Engineer: The target is a HypC/HybG/HupF family hydrogenase formation chaperone from a Geodermatophilaceae bacterium.

Target sequence: MCLTVPGQILGLAPDSLGQVALVDVIGVSRRVNVGTLDDEQQVGPGDWILIHMGCALAKIDETEATRLLGSLTPGSHPGSSADPR

Starting nanobody, numbered sequentially along the chain: QVQLQESGGGLVQAGGSLRLSCVASGRLASTSVSVWFRQAPGKERKFVAAIQDGRAYYAESVKGRFTISRDNAKNTVHLQMNSLKPEDTAVYYCHSYDWDTEESYWGKGTQVTVSS

Folding the sequences together gives this model.
């Protein structure tokens, strides 16, 4: 299963030309490549993104992030990472 | 080996103010990310504010009421909380990330309770 997860940006790496962000992903801070976003999709701390394979696919709003997190948390699927922690 | 310790929490009436502090045991680079999170009982931890390199960012629910700041001389990050509401009741956690060492640091949290 290819998992796409929302994450919330906490900061941007210095000297990365805005290409690497620190992102909170379900309680874990991870470095994510945000240079994959279109130039029009500037992102910064507080913004939400969709993440796939360590890269940002899109900027999303908080409503969509909440909806997606809700579907990950209450549901379990074979091979999913929906284990509550 | 940075250790973070929050202080300044307590009980306050709605409309009141509190100032939280997060003191780091070692020096934090100005490019380090410092973040305040909060967690109400039985709820997910939520982003409140972040500061990096002198720039501050806020969750929509606290904009205009909360101010994050950093005092480099005292190695401290502050959260000034004004116009407090009962929904601000939570344990507030300080988090910092150092880009050079790739290390995350967390405080133990300080309780803020806003009574009506």

Analyst: Every structure and binding outcome here is computed, with predicted interfaces standing in for measurements.

Engineer: Which way does p.Val33Gln + p.Gln52Thr + p.His95Leu shift predicted affinity?

Analyst: Sharply downward, so the starting design remains the reference. There, binder Val33 in CDR1 rests against target Leu10, Gly11 and Leu22, Gln52 in CDR2 hydrogen-bonds to the backbone of target Leu12, and His95 in CDR3 hydrogen-bonds to target Ser29. The variant has no reliable placement. Losing both polar contacts may matter, but the three replacements cannot be separated.

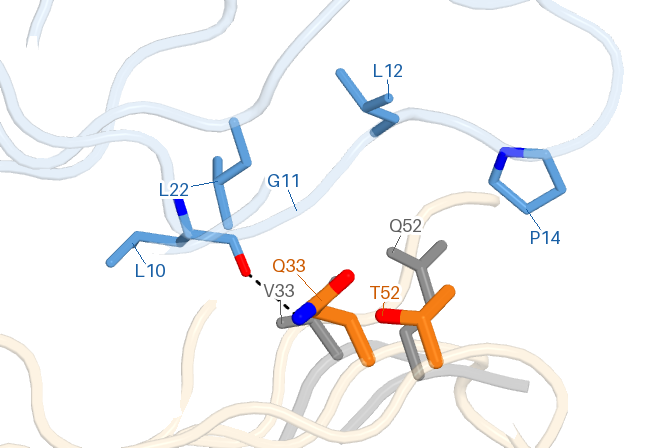
The site of p.Val33Gln + p.Gln52Thr near target Leu10, Leu12 and Leu22, with old side chains gray, new ones orange and target residues blue. Dashes in these pictures mark polar contacts in a single prediction; the discussion ignores those that don't recur across predictions.

Engineer: Would I regret ordering p.Tyr97Thr?

Analyst: No, predicted binding improves, and this becomes the reference. In CDR3, Tyr97 lies against target Leu22 and Arg31. The smaller threonine keeps Leu22 and takes over the Ser29 hydrogen bond from binder His95. The nanobody shifts, its framework gaining contacts with target Pro78 and Gly79 and a salt bridge from binder Lys46 to target Glu62. The benefit may come from that repositioning.

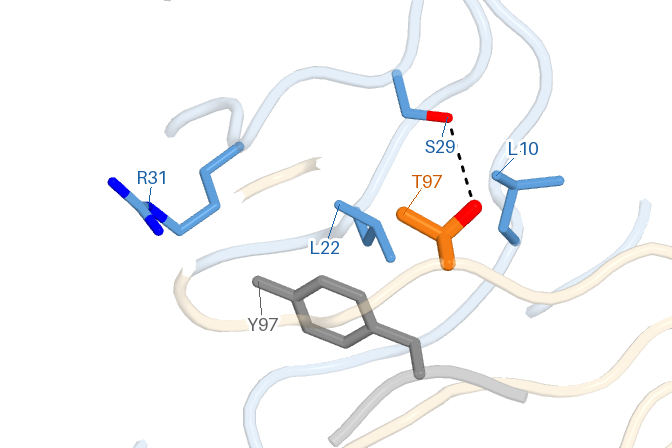
Replacement p.Tyr97Thr with target Leu22, Ser29 and Arg31.

Engineer: My budget only covers improvements. Does p.Val33Leu + p.Val35Tyr + p.Thr97Tyr qualify?

Analyst: It doesn't; predicted binding goes down. Leu33 loses target Leu22, while Tyr35, also in CDR1, touches target Leu10 as valine does. Tyr97 trades the hydrogen bond with target Ser29 for one with Arg31, and the framework contacts with target Pro78 and Gly79 disappear. The added bulk may disturb the fit.

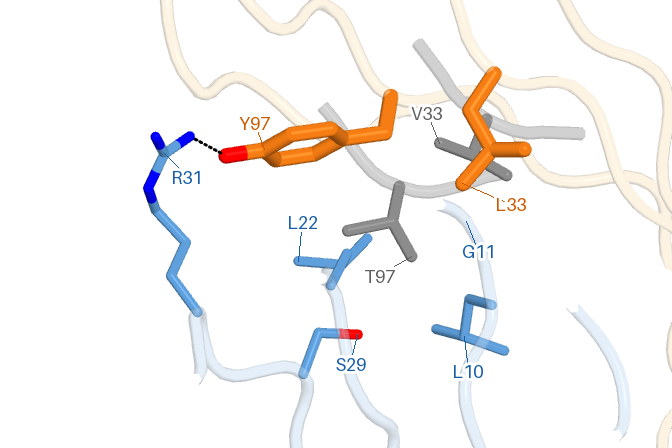
Replacements p.Val33Leu + p.Thr97Tyr with target Leu10, Leu22, Ser29 and Arg31.

Engineer: Does p.Ala56Pro + p.Thr97Tyr + p.Glu102Tyr bind less well than the reference?

Analyst: Yes, less well in the prediction. Binder position 56 in CDR2 has no lasting target contact either way. In CDR3, Glu102 forms salt bridges with target Arg30 and Arg31, whereas neutral tyrosine only leans on Arg31. Tyr97 also gives up the bond to target Ser29. Either loss could contribute.

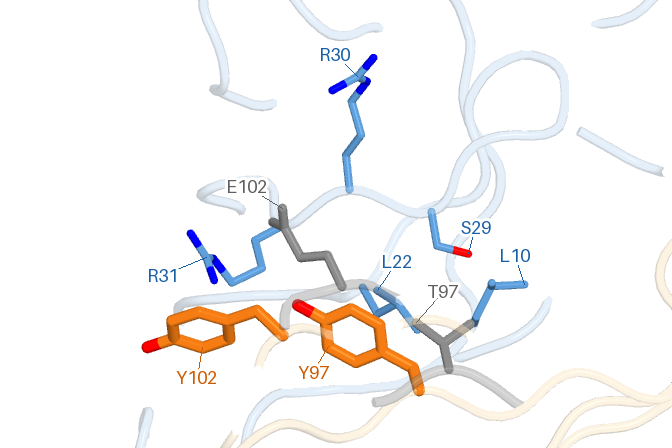
Replacements p.Thr97Tyr + p.Glu102Tyr with target Ser29, Arg30 and Arg31.

Engineer: Does p.Ser104Glu improve recognition of the target?

Analyst: No, predicted recognition worsens greatly. Ser104 in CDR3 only grazes target Ser29, and the longer glutamate hydrogen-bonds to it. But binder Thr97 loses its own bond to that serine, Val33 loses target Leu22, and Val35 loses target Leu10. In this setting, the new bond seems to cost more than it brings.

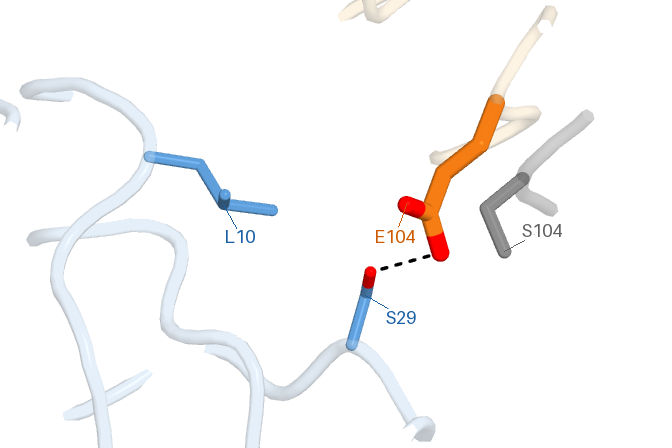
Replacement p.Ser104Glu with target Leu10 and Ser29.

Engineer: Predict the direction of affinity for p.Val33Phe.

Analyst: Downward; affinity likely drops. Phenylalanine touches the same target residues as valine: Leu10, Gly11 and Leu22. Meanwhile binder Val35 loses target Leu10, and the hydrogen bonds to target Ser29 and Gly79 break. The ring suits a hydrophobic patch, but with these neighbors it may displace other contacts.

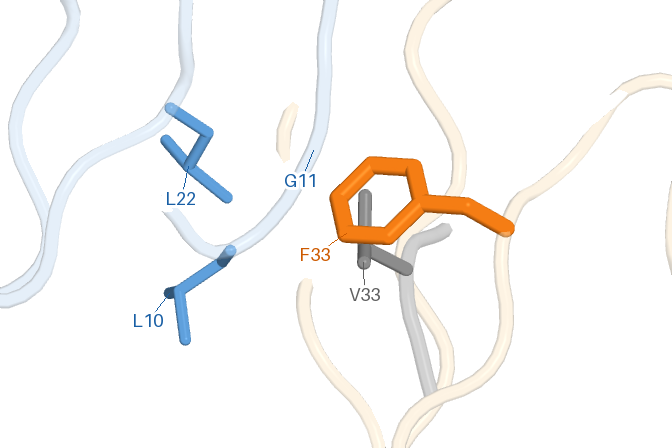
Replacement p.Val33Phe with target Leu10, Gly11 and Leu22.

Engineer: Is p.Val35Tyr + p.Gln52Leu + p.Glu102Asp an order I'd regret?

Analyst: Probably; predicted binding gets much worse, with no dependable pose. Tyrosine adds bulk where binder Val35 meets target Leu10, leucine cannot reproduce Gln52's hydrogen bond to target Leu12, and aspartate has less reach toward target Arg30 and Arg31. Any of these could be responsible.

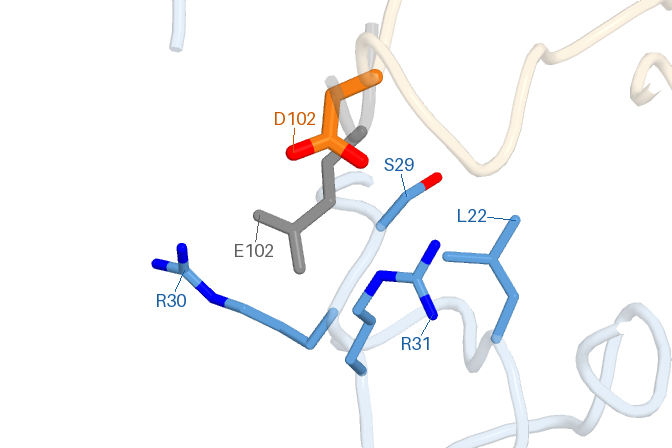
The site of p.Glu102Asp near target Arg30 and Arg31.

Engineer: Does p.Gln52Trp + p.Thr97Tyr + p.Trp99Phe earn a place in my budget?

Analyst: It doesn't; predicted binding falls steeply, and no convincing complex forms. In the reference, CDR3's Trp99 spreads across target Leu12 to Pro14, Val20 to Leu22, and Arg31. Phenylalanine offers less surface, and the other replacements remove the side chains bonding to target Leu12 and Ser29.

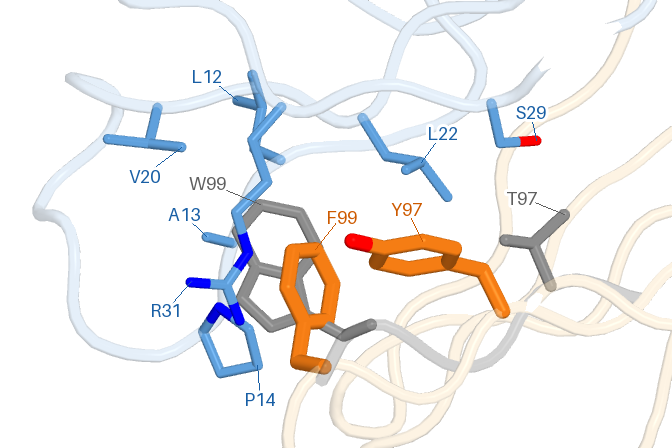
The site of p.Thr97Tyr + p.Trp99Phe near target Leu12, Pro14, Leu22 and Arg31.

Engineer: Is p.His95Phe a weaker binder than the reference?

Analyst: Yes, it is predicted to be far weaker. His95 only brushes target Leu10 and Ser29, while phenylalanine settles against Leu10. However, binder Val35 loses that leucine, Val33 loses target Leu22, and Arg45 exchanges its bond to target Gly79 for a salt bridge with Asp24. Here the ring appears to compete with existing packing.

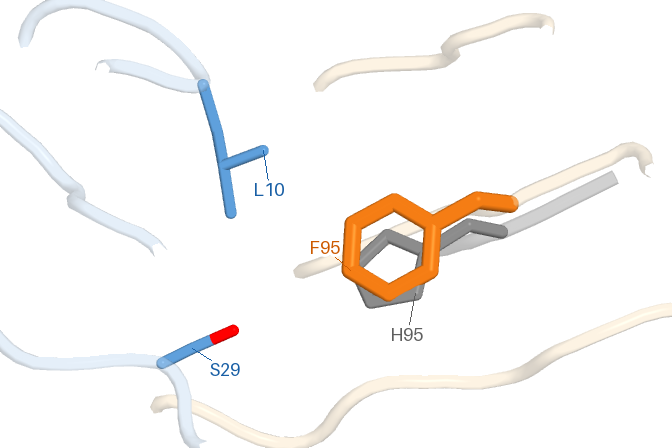
Replacement p.His95Phe with target Leu10 and Ser29.

Engineer: Does p.Ser34Thr + p.Glu102Tyr + p.Ser104Glu confer better recognition?

Analyst: Yes, predicted recognition improves, making this the reference. Binder position 34 in CDR1 has no persistent target contact before or after. Tyr102 gives up the salt bridges but stays against target Arg31. Glu104 bonds to target Ser29 and now also touches Leu22, while binder Phe47 gains target Gln8. Since Glu104 alone scores poorly, its partners evidently matter, perhaps because removing Glu102 avoids two nearby negative charges.

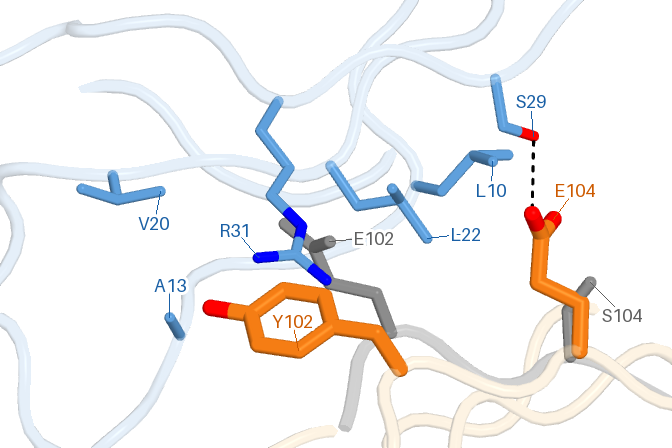
Replacements p.Glu102Tyr + p.Ser104Glu with target Leu22, Ser29 and Arg31, the old binder laid onto the new pose.

Engineer: Where does p.Thr97Tyr send affinity?

Analyst: Far downward in the prediction. Tyrosine keeps threonine's contact with target Leu22 and adds a hydrogen bond to Arg31, but the nanobody moves and binder Glu104 loses Leu22. These contacts don't readily explain so large a drop.

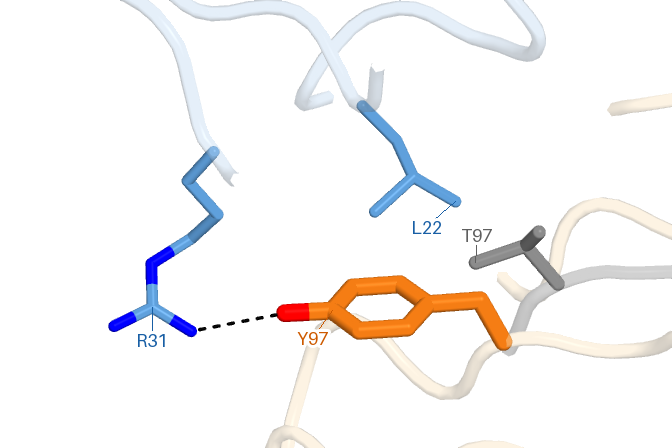
Replacement p.Thr97Tyr with target Leu22 and Arg31.

Engineer: Would I be sorry to order p.Gln52Met + p.Trp99Val + p.Tyr102Ala?

Analyst: Probably; expected binding is much worse, and the placement is unreliable. Methionine lacks the amide with which binder Gln52 bonds to target Leu12. Valine and alanine strip away the rings covering target Gly11 to Pro14, Leu22 and Arg31. Too little contact surface may remain.

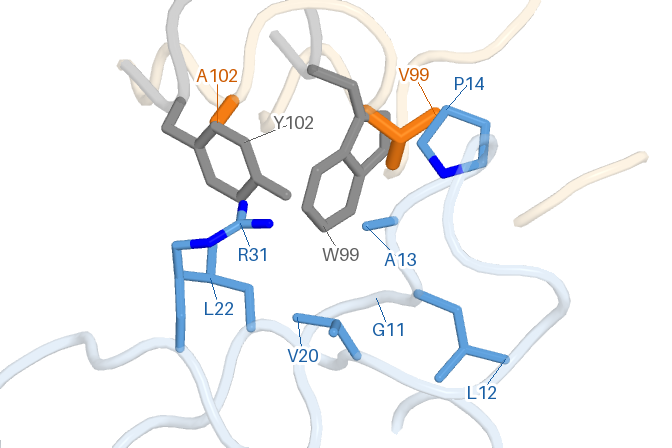
The site of p.Trp99Val + p.Tyr102Ala near target Leu12, Pro14, Leu22 and Arg31.

Engineer: On an improvements-only budget, does p.Val33Phe + p.His95Phe + p.Thr97Tyr qualify?

Analyst: It qualifies; predicted binding goes up, and this becomes the reference. Binder position 33 expands from touching only target Gly11 to covering Leu10 and Leu22 too. Position 95 goes from grazing Leu10 to packing against Leu22, and Tyr97 keeps Leu22 while bonding to target Arg31. Binder Trp99 gains target Leu17 and a hydrogen bond to the Leu12 backbone.

Each replacement loses alone, though the phenylalanines do so on an earlier reference. Together, the three rings plausibly form a complementary surface around target Leu22.

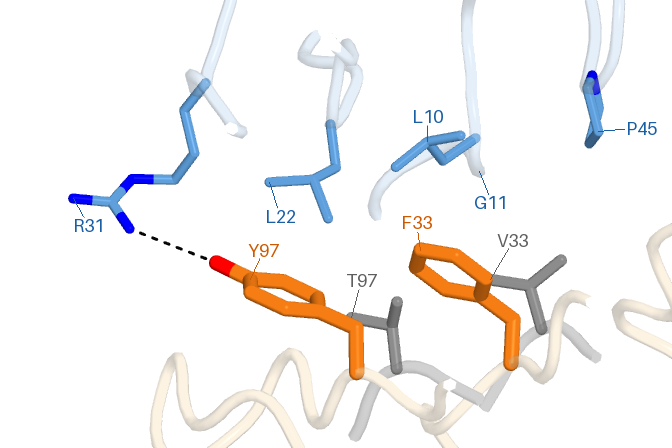
Replacements p.Val33Phe + p.Thr97Tyr with target Leu10, Gly11, Leu22 and Arg31.

Engineer: Does p.Val35Met + p.Tyr57Lys + p.Tyr102Lys bind less well than that reference?

Analyst: Yes, far less well by prediction, with no trustworthy pose. The reference has binder Val35 on target Leu10, CDR2's Tyr57 on target Pro45, and Tyr102 on target Arg31. Lysines replace both flat rings with flexible, charged chains, and Lys102 could repel the arginine. Methionine's share is unclear.

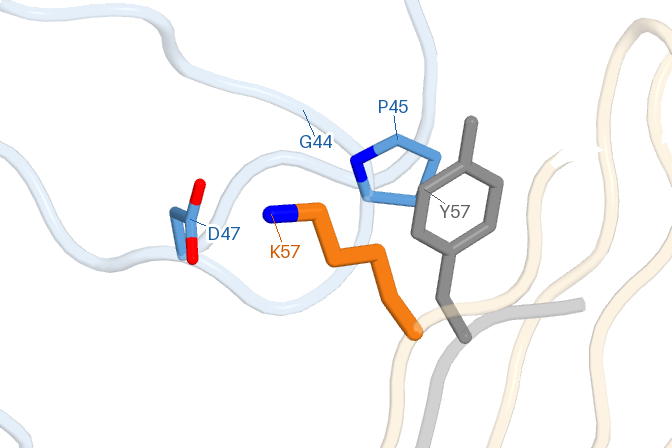
The site of p.Tyr57Lys near target Gly44, Pro45 and Asp47.

Engineer: Is recognition better with p.Tyr97His + p.Tyr102Val + p.Glu104Gln?

Analyst: No, computed recognition worsens greatly. His97 keeps target Leu22 but loses the hydrogen bond to Arg31, which Val102 scarcely reaches. Gln104 preserves the bond to target Ser29 without the charge. A looser hold on Arg31 is a plausible contributor.

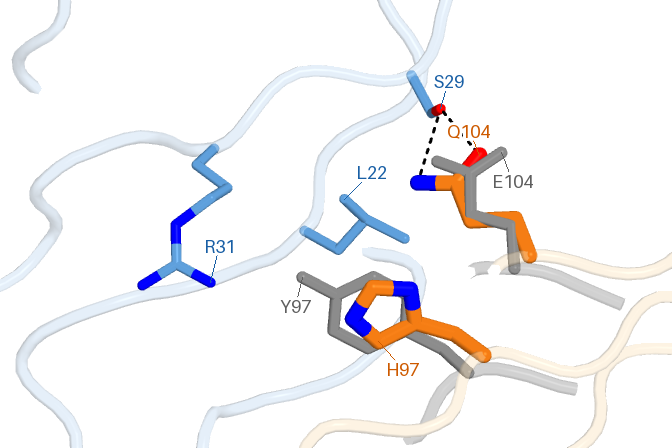
Replacements p.Tyr97His + p.Glu104Gln with target Leu22, Ser29 and Arg31.

Engineer: Which direction does affinity take with p.Tyr57Asp + p.Tyr97His + p.Trp99Phe?

Analyst: Steeply downward, as modelled. Asp57 still touches target Pro45, and His97 retains both Leu22 and the Arg31 bond this time. Phe99 loses target Leu17, Val20 and Ala21 and, lacking tryptophan's ring NH, the hydrogen bond to Leu12. That is the most visible loss, though it is not isolated.

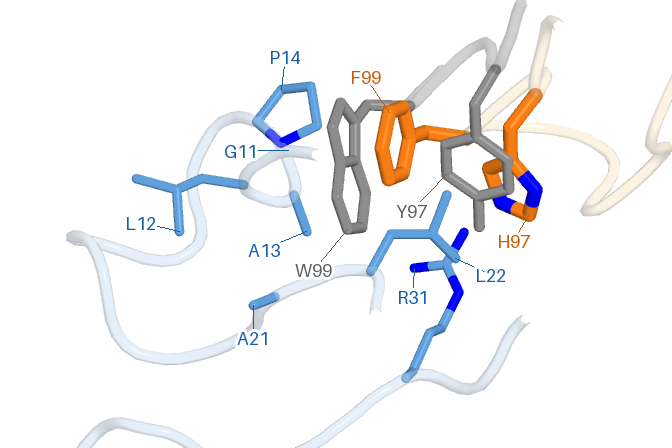
Replacements p.Tyr97His + p.Trp99Phe with target Leu12, Pro14, Leu22 and Arg31.

Engineer: Would ordering p.Thr31Lys + p.Val35Thr + p.Trp99Phe be cause for regret?

Analyst: Probably; predicted binding gets worse. In CDR1, Lys31 rests on target Pro14, which threonine only skims, and Thr35 swaps packing on target Leu10 for a bond to its backbone. Phe99 loses target Val20, Arg31 and the Leu12 hydrogen bond. The new contacts apparently fail to compensate.

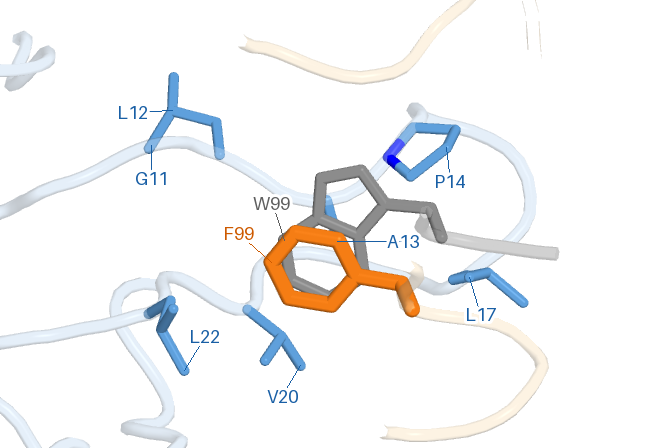
Replacement p.Trp99Phe with target Leu12, Pro14, Leu17, Val20 and Leu22.

Engineer: Can my budget justify p.Tyr57Asn + p.Phe95Asn + p.Tyr102Arg?

Analyst: It can't; predicted binding goes down. Asn57 keeps target Pro45, but the small, polar Asn95 loses Leu22. Arg102 still lies against target Arg31, now bringing like charges together. Lost packing and repulsion may both contribute.

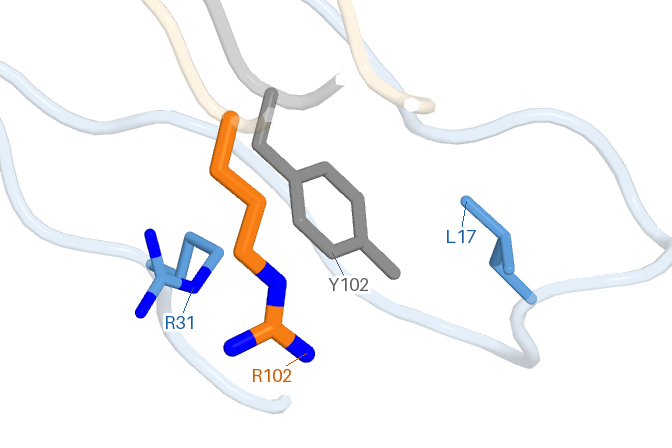
Replacement p.Tyr102Arg with target Leu17 and Arg31.

Engineer: Does p.Phe33Val + p.Phe95His + p.Tyr102Glu bind less well than the reference?

Analyst: Yes, the prediction is far worse. Glu102 restores a salt bridge with target Arg31, but Val33 retains only target Gly11, and His95 hardly reaches Leu22. Binder Trp99 loses target Leu17 and its Leu12 bond. This fits the idea that Tyr97 needs its aromatic neighbors here, although Glu102 may also hurt alongside Glu104.

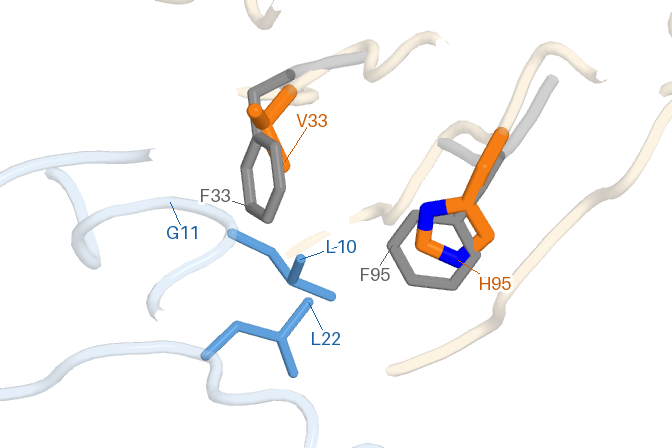
Replacements p.Phe33Val + p.Phe95His with target Leu10, Gly11 and Leu22.

Engineer: Which design comes out best overall?

Analyst: The one carrying p.Val33Phe + p.Ser34Thr + p.His95Phe + p.Glu102Tyr + p.Ser104Glu, with position 97 back at its original tyrosine. It is predicted to bind far better than the starting nanobody, with a confidently modelled interface.

Final sequence: QVQLQESGGGLVQAGGSLRLSCVASGRLASTSFTVWFRQAPGKERKFVAAIQDGRAYYAESVKGRFTISRDNAKNTVHLQMNSLKPEDTAVYYCFSYDWDTYEEYWGKGTQVTVSS

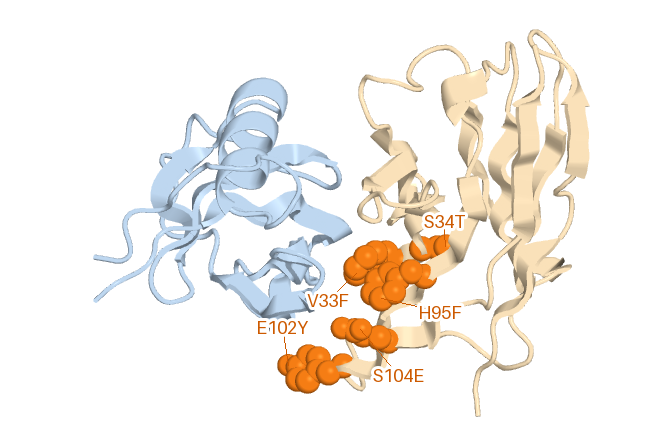
The whole final complex, with the target pale blue, the binder pale orange and side chains differing from the start as orange spheres.

Engineer: What does this target want from a binder?

Analyst: The predictions favor hydrophobic cover over the target's strand residues Leu10, Gly11 and Leu22. Binder Phe33, Phe95 and Tyr97 supply it as a group, with compact Val35 and framework Phe37 on Leu10. Trp99 provides the broadest contact, and both it and Gln52 hydrogen-bond to the target's Leu12 backbone. Every variant replacing either fares worse, though always with other replacements present.

Around that patch, the predictions favor binder Tyr97 and Tyr102 against target Arg31, Glu104 bonding to Ser29, and Tyr57 and Phe47 against Pro45. They argue against smaller side chains at binder position 99, positive charge at 102, bulk at 35, and installing the rings at 33, 95 and 97 singly. An extra hydrogen bond or salt bridge is no guarantee of better predicted binding when the surrounding packing suffers.